Minibinder mutations against a DUF6950 family protein

The target is a DUF6950 family protein from Hyphomicrobiales, and the sequence used may be a single domain of it. The binding site covers one face of a helix, an exposed strand edge and nearby loops, and is rich in aromatic side chains and arginines.

Target sequence: MSRADRLWTFLEPFQGKPIVYDSADGDDCTALCARWVEHEAGFSVPMEPYHSRMEAEALIERHGLVALWDAALADLPVFEVETPSLGDVGLIERMPGVHFGVIFAHNGYSFWRTGEGIRWFSPRPSMIQRVWSF

Starting 94-residue binder: SMWEVMKKFMEILENMPPEHQIKAAAKMKAAVEAGADPEELMAVLDSLPEEVAQEEESEEEYDPDDVIIIVSNPDNKLTVHIIDEEDFDDVVDQ

Predicted structure:
Amino acid sequence: MSRADRLWTFLEPFQGKPIVYDSADGDDCTALCARWVEHEAGFSVPMEPYHSRMEAEALIERHGLVALWDAALADLPVFEVETPSLGDVGLIERMPGVHFGVIFAHNGYSFWRTGEGIRWFSPRPSMIQRVWSF
Amino acid sequence: SMWEVMKKFMEILENMPPEHQIKAAAKMKAAVEAGADPEELMAVLDSLPEEVAQEEESEEEYDPDDVIIIVSNPDNKLTVHIIDEEDFDDVVDQ
Repeated sequence: MSRADRLWTFLEPFQGKPIVYDSADGDDCTALCARWVEHEAGFSVPMEPYHSRMEAEALIERHGLVALWDAALADLPVFEVETPSLGDVGLIERMPGVHFGVIFAHNGYSFWRTGEGIRWFSPRPSMIQRVWSF
Repeated sequence: SMWEVMKKFMEILENMPPEHQIKAAAKMKAAVEAGADPEELMAVLDSLPEEVAQEEESEEEYDPDDVIIIVSNPDNKLTVHIIDEEDFDDVVDQ
């Protein structure tokens, strides 16, 4: 089974699913990426604890999403790359200083967890700020 | 299913030259808006690369580097957006 097939299978349950904001059991854009890394690589991604959307937003406001991801991944066997490959995780900058997490598909396209489920989209190269491979 | 339609659509777009991707997305968007079911959409996808490649280029109204294609499947209903980067936040907040 290819990584692409595993990714599609992993994402399928989240279609049409409301977001759960919980660092341990949630599936927001950050939590989903952490779950994908654990699913594929077999190690846990440490996350700052939160149990609500308000708490998650407070963490982002205090630290910045880039800093939170840099810290979470710092001691794990993942490595930052310039060009995304399918299954990599990363950060899209939708406006200066405002980010969200994605799981990359082929050729720089990406999957993005939203309130309506999963979106696939074609980010412009300038929007891709961080890419981590594992 | 619509998930399978979405998967095939993305595979086609990922293997398509950028100048054809916008045309392909527009054709799928039109088919979805016409009420096509998953089987009808799969048929559209089967012919899509050849159909787009055979269309003569007229004056291009889009720079493929300026456009974002968004595909989603909420409630098992495919949705296709073709937008400028400037409008991205408006779609995101929906």

All structures and binding changes described here are computational predictions, not experimental observations.

At the start, the binder's first helix lies across target Trp8 and Trp120. Its first strand pairs with the backbone of target Trp120 and Ser122. Its fourth helix sets Phe88 against target Phe100, Trp112 and Phe121 and offers acidic side chains to target Arg94. Each candidate is built on the current lead, the best design so far.

1. As a variant of the starting design, Met6 to Asp with Asn73 to Val is predicted to be a stronger binder. Met6 only grazes the target, whereas Asp6 rests against target Trp8 and hydrogen bonds to target Trp120, whose indole NH suits an acceptor. Position 73 stays marginal, so Asp6 is the likelier contributor. This candidate becomes the current lead.

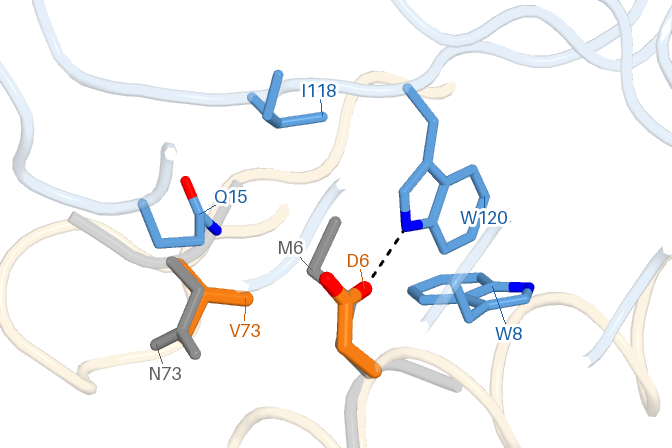
Met6 to Asp and Asn73 to Val near target Trp8, Gln15, Ile118 and Trp120, with old side chains gray, new ones orange and target residues blue. In every panel, a dashed line is a polar contact in that particular model; the text follows the consensus of the predictions, so the two can differ.

2. Incorporating Phe9 to Tyr and Ile70 to Ser is expected to reduce affinity sharply. Either ring at position 9 lies against target Trp120. Ser70 exchanges nonpolar contact with target Trp112 for a hydrogen bond to target Arg119, and binder Asp6 loses its bond to Trp120. The new bond probably cannot offset those losses.

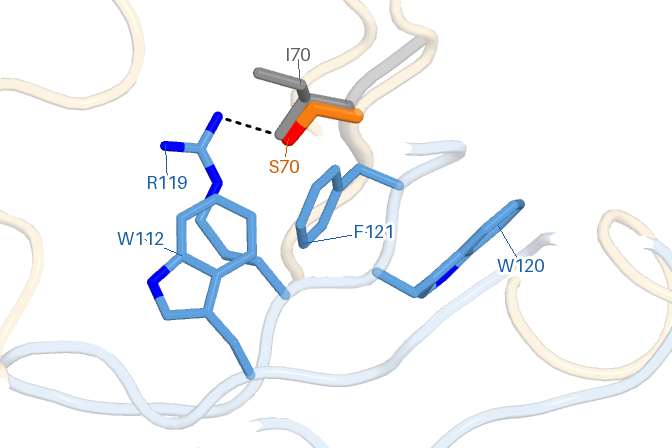
Ile70 to Ser beside target Trp112, Arg119, Trp120 and Phe121.

3. The predicted affinity of the Leu13 to Ser, Ile70 to Met variant comes out behind the current lead. Leu13 covers target Tyr109 and Trp120, while Ser13 offers only a hydrogen bond to Tyr109. Position 70 shifts from target Trp112 to Arg119 and Phe121. Uncovering aromatic surface is a plausible cost.

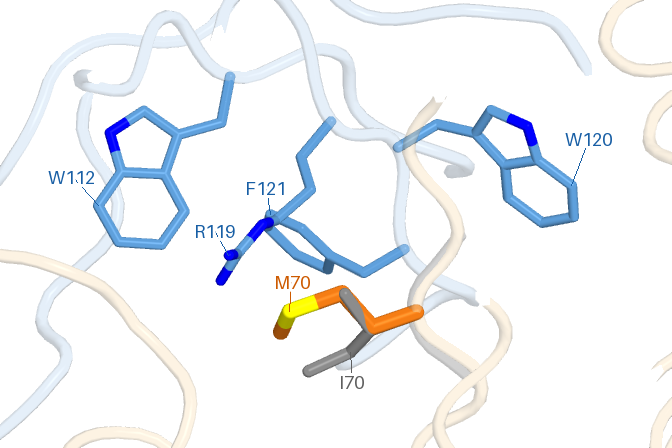
Ile70 to Met with target Trp112, Arg119 and Phe121.

4. In terms of computed binding, the combination of Asp66 to Gln, Val67 to Asn and Ser72 to Glu is a step backward. Positions 66 and 67 remain peripheral. Glu72 adds a salt bridge to target Arg119, while binder Glu85 loses one to target Arg124. This exchange does not clearly explain the decline.

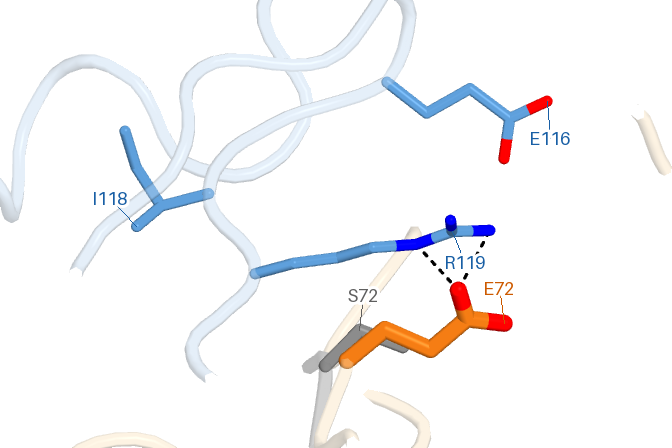
Ser72 to Glu near target Glu116, Ile118 and Arg119.

5. Phe9 to Val, Leu13 to Ile, Glu14 to Ser and Asp65 to Asn together: unfavorable for predicted binding. Val9 and Asn65 keep their predecessors' contacts. Ile13 leaves target Trp120 and hardly reaches Tyr109, and Ser14 gives up target His106 while adding a hydrogen bond to Asn107. Thinner packing along the binder's first helix may be responsible.

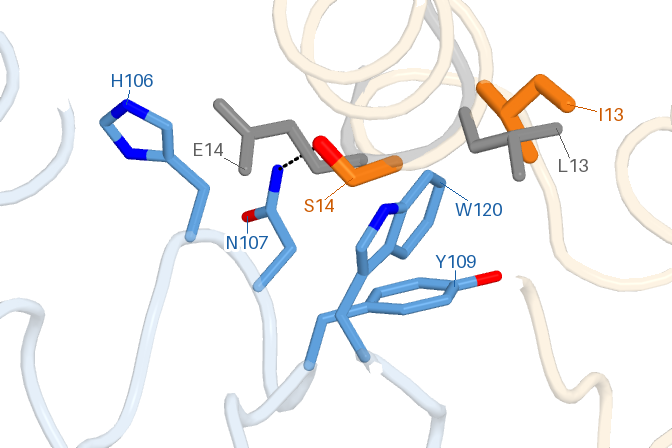
Glu14 to Ser and Leu13 to Ile facing target His106, Asn107, Tyr109 and Trp120.

6. With Asp6 to Ser, Val44 to Ile and Glu85 to Ala, modelled binding is enhanced. Ser6 keeps the hydrogen bond to target Trp120, perhaps more cheaply than a charged group among aromatic rings. Ile44 is away from the interface. Ala85 still touches target Arg124, but without the salt bridge, which appears dispensable here. All three mutations enter the current lead.

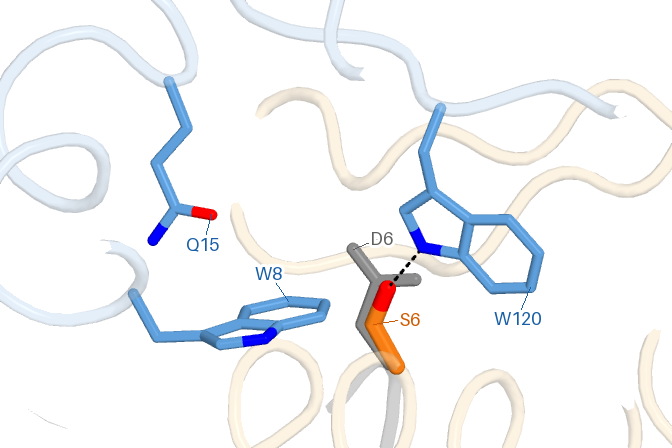
Asp6 to Ser beside target Trp8, Gln15 and Trp120.

7. As a variant of the current lead, Ala85 to Phe with Asp93 to Glu is predicted to bind about equally well. Phe85 adds contact with target Met127, but binder Ile68 loses its own, and Glu93 drops the salt bridge to target Arg94. Gains and losses may cancel, and neither mutation is kept.

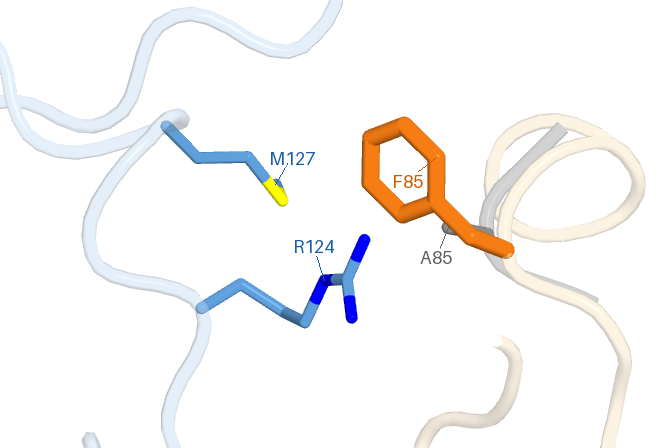
Ala85 to Phe near target Arg124 and Met127.

8. Incorporating Ser6 to Ala and Asp66 to Asn is expected to reduce affinity greatly. Without a hydroxyl, Ala6 cannot bond to target Trp120, and binder Trp3 and Phe9 also lose contacts. Position 66 is peripheral either way, which suggests that the bond from position 6 helps seat the first helix.

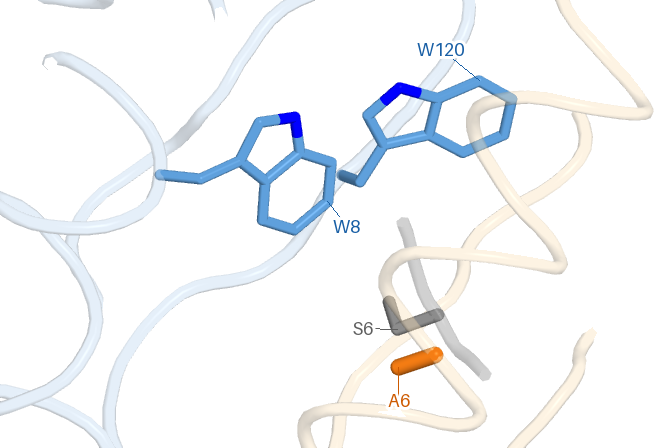
Ser6 to Ala with target Trp8 and Trp120.

9. The computed affinity of the Met10 to Leu, Asp93 to Asn variant comes out ahead. Leu10 loses target Ala105 but stays among Trp8, Tyr109, Phe111 and Trp120, where a less flexible hydrophobic side chain may be an advantage. Asn93 forfeits the salt bridge to target Arg94, while binder Glu14 gains a hydrogen bond to the backbone of target His106. Both mutations are carried forward.

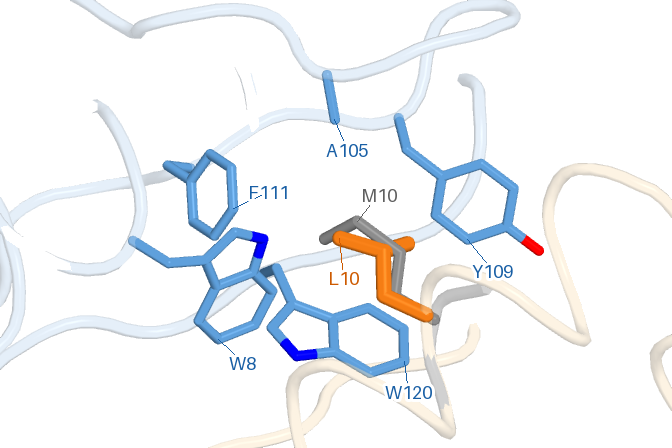
Met10 to Leu among target Trp8, Ala105, Tyr109, Phe111 and Trp120.

10. For predicted binding, the set of Lys7 to Arg, Asp65 to Ser and Val71 to Ala is neither a clear gain nor a loss. Arg7 preserves the salt bridge to target Asp5, and Ala71 the backbone pairing with target Trp120. Ser65 gives up hydrogen bonds to target Arg124 and Ser126 at no evident net cost. The current lead stays.

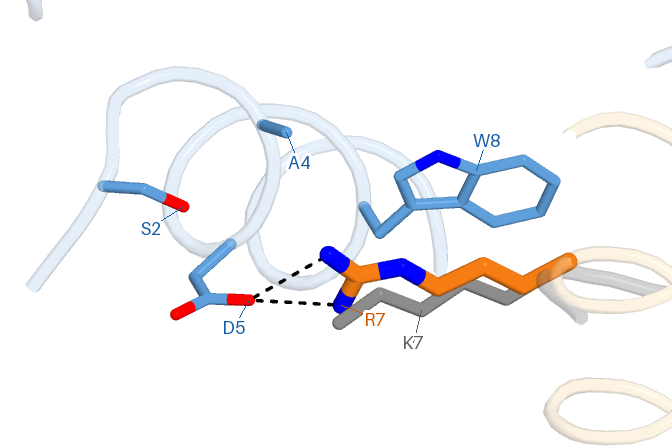
Lys7 to Arg near target Ser2, Ala4, Asp5 and Trp8.

11. Lys7 to Met, Ile68 to Thr, Val71 to Glu and Asp89 to Ser together: strongly unfavorable in the model. Met7 and Ser89 lose salt bridges to target Asp5 and Arg94 respectively, and position 68 moves from target Arg124 to Phe121. Glu71 adds a hydrogen bond to target Trp120 but puts a charge against its ring. Any of these could contribute.

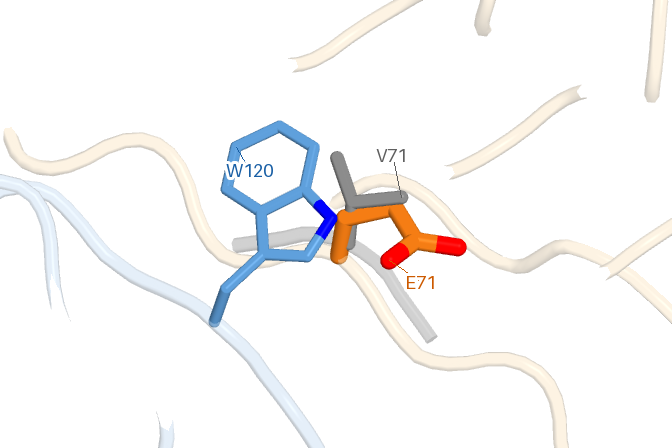
Val71 to Glu beside target Trp120.

12. With Ser6 to Gln, Lys7 to Arg and Asp65 to Glu, predicted binding is diminished. Gln6 touches target Trp8 but misses the bond to Trp120. Arg7 retains its salt bridge, and Glu65 trades hydrogen bonds for contact with target Pro125. Since candidate 10 tolerates similar changes at 7 and 65, Gln6 is the main suspect.

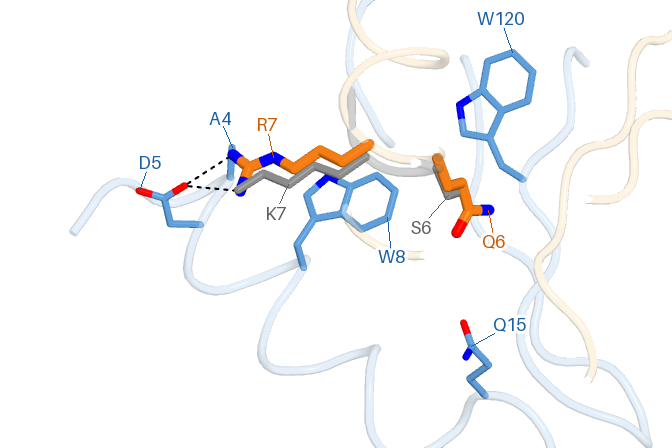
Lys7 to Arg and Ser6 to Gln with target Asp5, Trp8, Gln15 and Trp120.

13. The variant carrying Phe9 to Tyr, Glu14 to Gln, Asp65 to Asn and Ile68 to Glu is predicted to be a much weaker binder. Tyr9 still meets target Trp120, but Gln14 loses the bond to the target's His106 backbone, and Asn65 loses its hydrogen bonds. Glu68 forms a salt bridge with target Arg94, which may not repay placing a charge beside the target's nonpolar Met127.

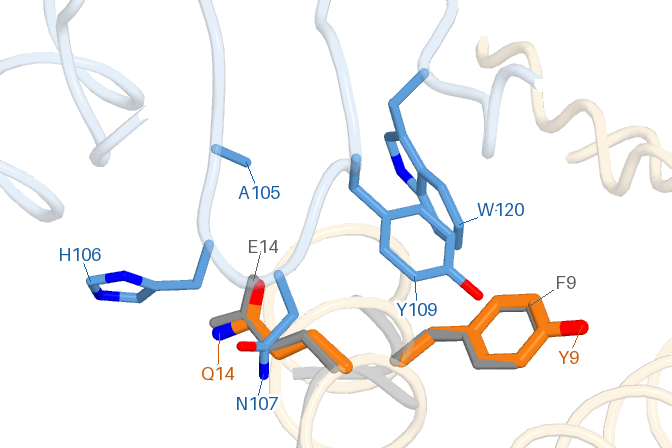
Glu14 to Gln and Phe9 to Tyr near target His106, Asn107, Tyr109 and Trp120.

14. Incorporating Lys7 to Glu, Glu14 to Asp and Val91 to Leu is expected to reduce affinity. Glu7 faces target Asp5 with a like charge, probably turning attraction into repulsion. The shorter Asp14 side chain bonds to target Asn107 instead of the His106 backbone, and Leu91 loses a backbone hydrogen bond to target Arg119.

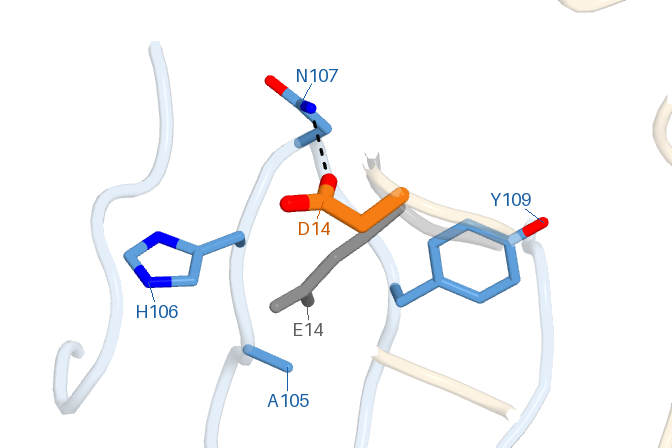
Glu14 to Asp beside target Ala105, His106, Asn107 and Tyr109.

15. Set against the current lead, the modelled affinity of the Ile68 to Ser, Asp89 to Glu variant comes out far behind. Ser68 replaces packing against target Arg124 with a bond to the backbone of target Ser122. Glu89 keeps the charge yet loses the salt bridge to target Arg94, suggesting that side-chain length matters there.

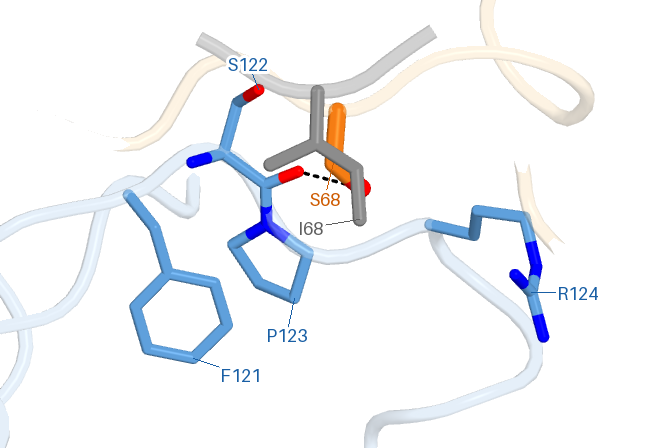
Ile68 to Ser along target Phe121, Ser122, Pro123 and Arg124.

16. In terms of predicted binding, combining Lys7 to Arg, Gln21 to Ala, Val71 to Ala and His81 to Gln is an improvement. Arg7 lies against target Asp5 while keeping the salt bridge, and Ala71 maintains strand pairing. Ala21 loses a hydrogen bond to target Tyr109, and Gln81 only brushes target Arg119. Binder Glu11 no longer crowds Asp5 with a like charge, but candidate 10 shares that relief, Arg7 and Ala71 without improving, so the cause is unclear. All four mutations join the current lead.

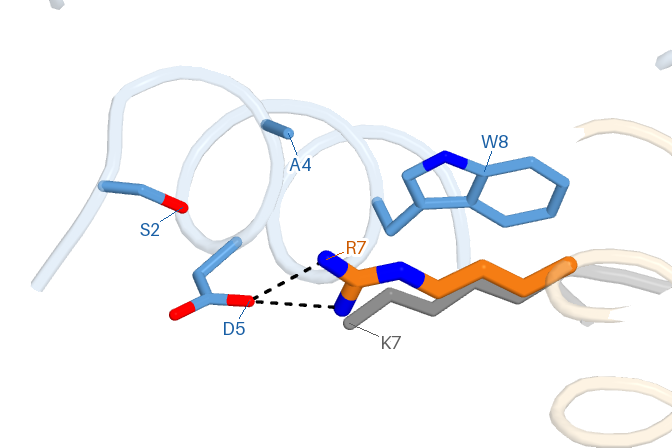
Lys7 to Arg facing target Ser2, Ala4, Asp5 and Trp8.

17. Ser6 to Asp, Pro18 to Glu and Asp84 to Pro together: no appreciable effect on computed binding. Asp6 keeps the hydrogen bond to target Trp120 and touches Trp8, while positions 18 and 84 make no lasting target contact. Either short acceptor seems to serve at position 6. The current lead is unchanged.

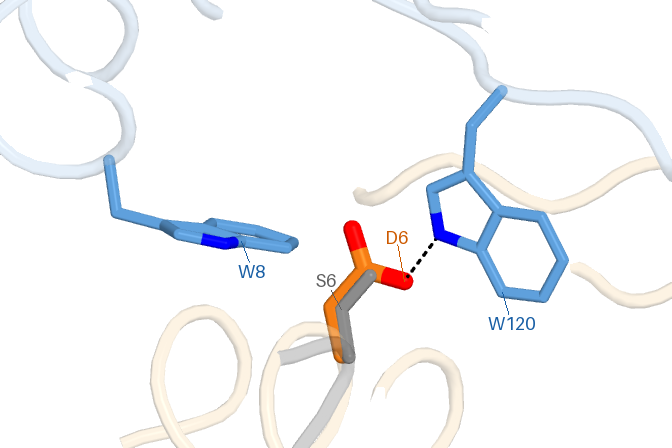
Ser6 to Asp with target Trp8 and Trp120.

18. With Leu10 to Val and Asp89 to Gln, modelled binding is diminished. The smaller Val10 no longer reaches target Ala105 or Phe111, and neutral Gln89 lacks the salt bridge to target Arg94. An underfilled pocket, the missing charge pair or both could account for it.

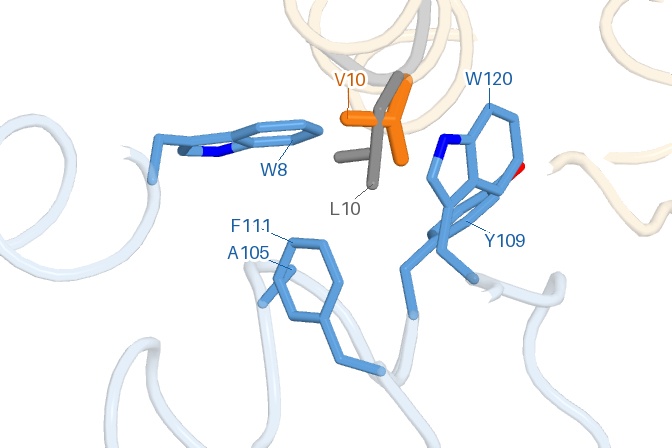
Leu10 to Val among target Trp8, Ala105, Tyr109, Phe111 and Trp120.

19. As a variant of the current lead, Ser6 to Phe with Phe88 to Leu is predicted to be a weaker binder. Phe6 lies against target Trp8 and Trp120 but cannot supply the hydrogen bond. Leu88 keeps target Phe121 and Met127 while losing Phe100 and Trp112. Both changes plausibly loosen the fit.

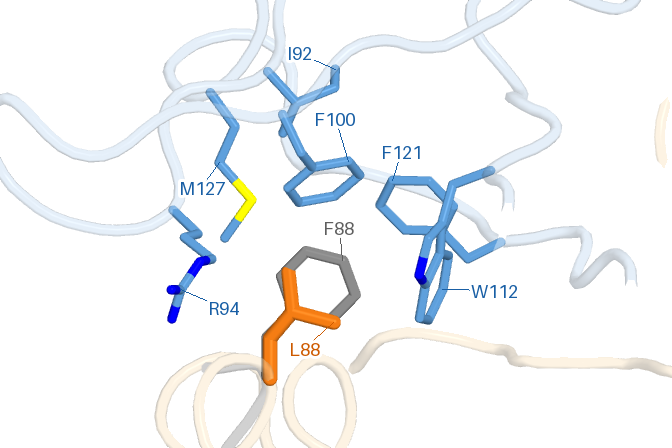
Phe88 to Leu near target Phe100, Trp112, Phe121 and Met127.

The best design overall is candidate 16, which also inherits from candidates 1, 6 and 9 and is predicted to bind far better than the start. Its changed residues are Ser6, Arg7, Leu10, Ala21, Ile44, Ala71, Val73, Gln81, Ala85 and Asn93.

Final sequence: SMWEVSRKFLEILENMPPEHAIKAAAKMKAAVEAGADPEELMAILDSLPEEVAQEEESEEEYDPDDVIIIASVPDNKLTVQIIDAEDFDDVVNQ

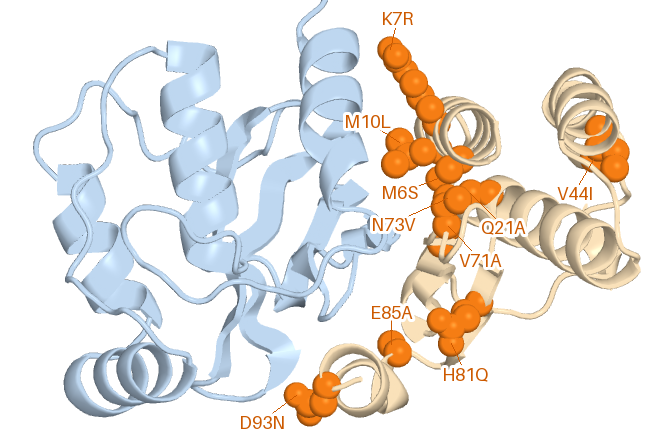
The final complex, with the target pale blue, the binder pale orange and side chains that differ from the start as orange spheres.

Every candidate combines mutations, so preferences at single positions are inferences. On the binder's first helix, the predictions favor a short hydrogen-bond acceptor, Ser or Asp, at position 6 for target Trp120, and Lys or Arg at 7 for target Asp5. Binder Trp3, Phe9, Leu10 and Leu13 supply hydrophobic cover for the target's aromatic rings, and Glu14 reaches the backbone of target His106.

On the first strand, the predictions favor backbone pairing through binder positions 69 and 71, with Ile at 68 and 70 and a small nonpolar residue, Val or Ala, at 71. On the fourth helix, they favor Phe88 in the target's aromatic patch and Asp89 opposite target Arg94, while the acids at binder positions 85 and 93 appear expendable.

The predictions argue against losing the hydrogen bond at 6, removing the positive charge at 7, placing Tyr at 9, shrinking 10, 13 or 88 from their final sizes, and replacing Asp89. They also disfavor polar side chains in place of the nonpolar ones at 13, 68, 70 and 71, even when a new hydrogen bond or salt bridge forms.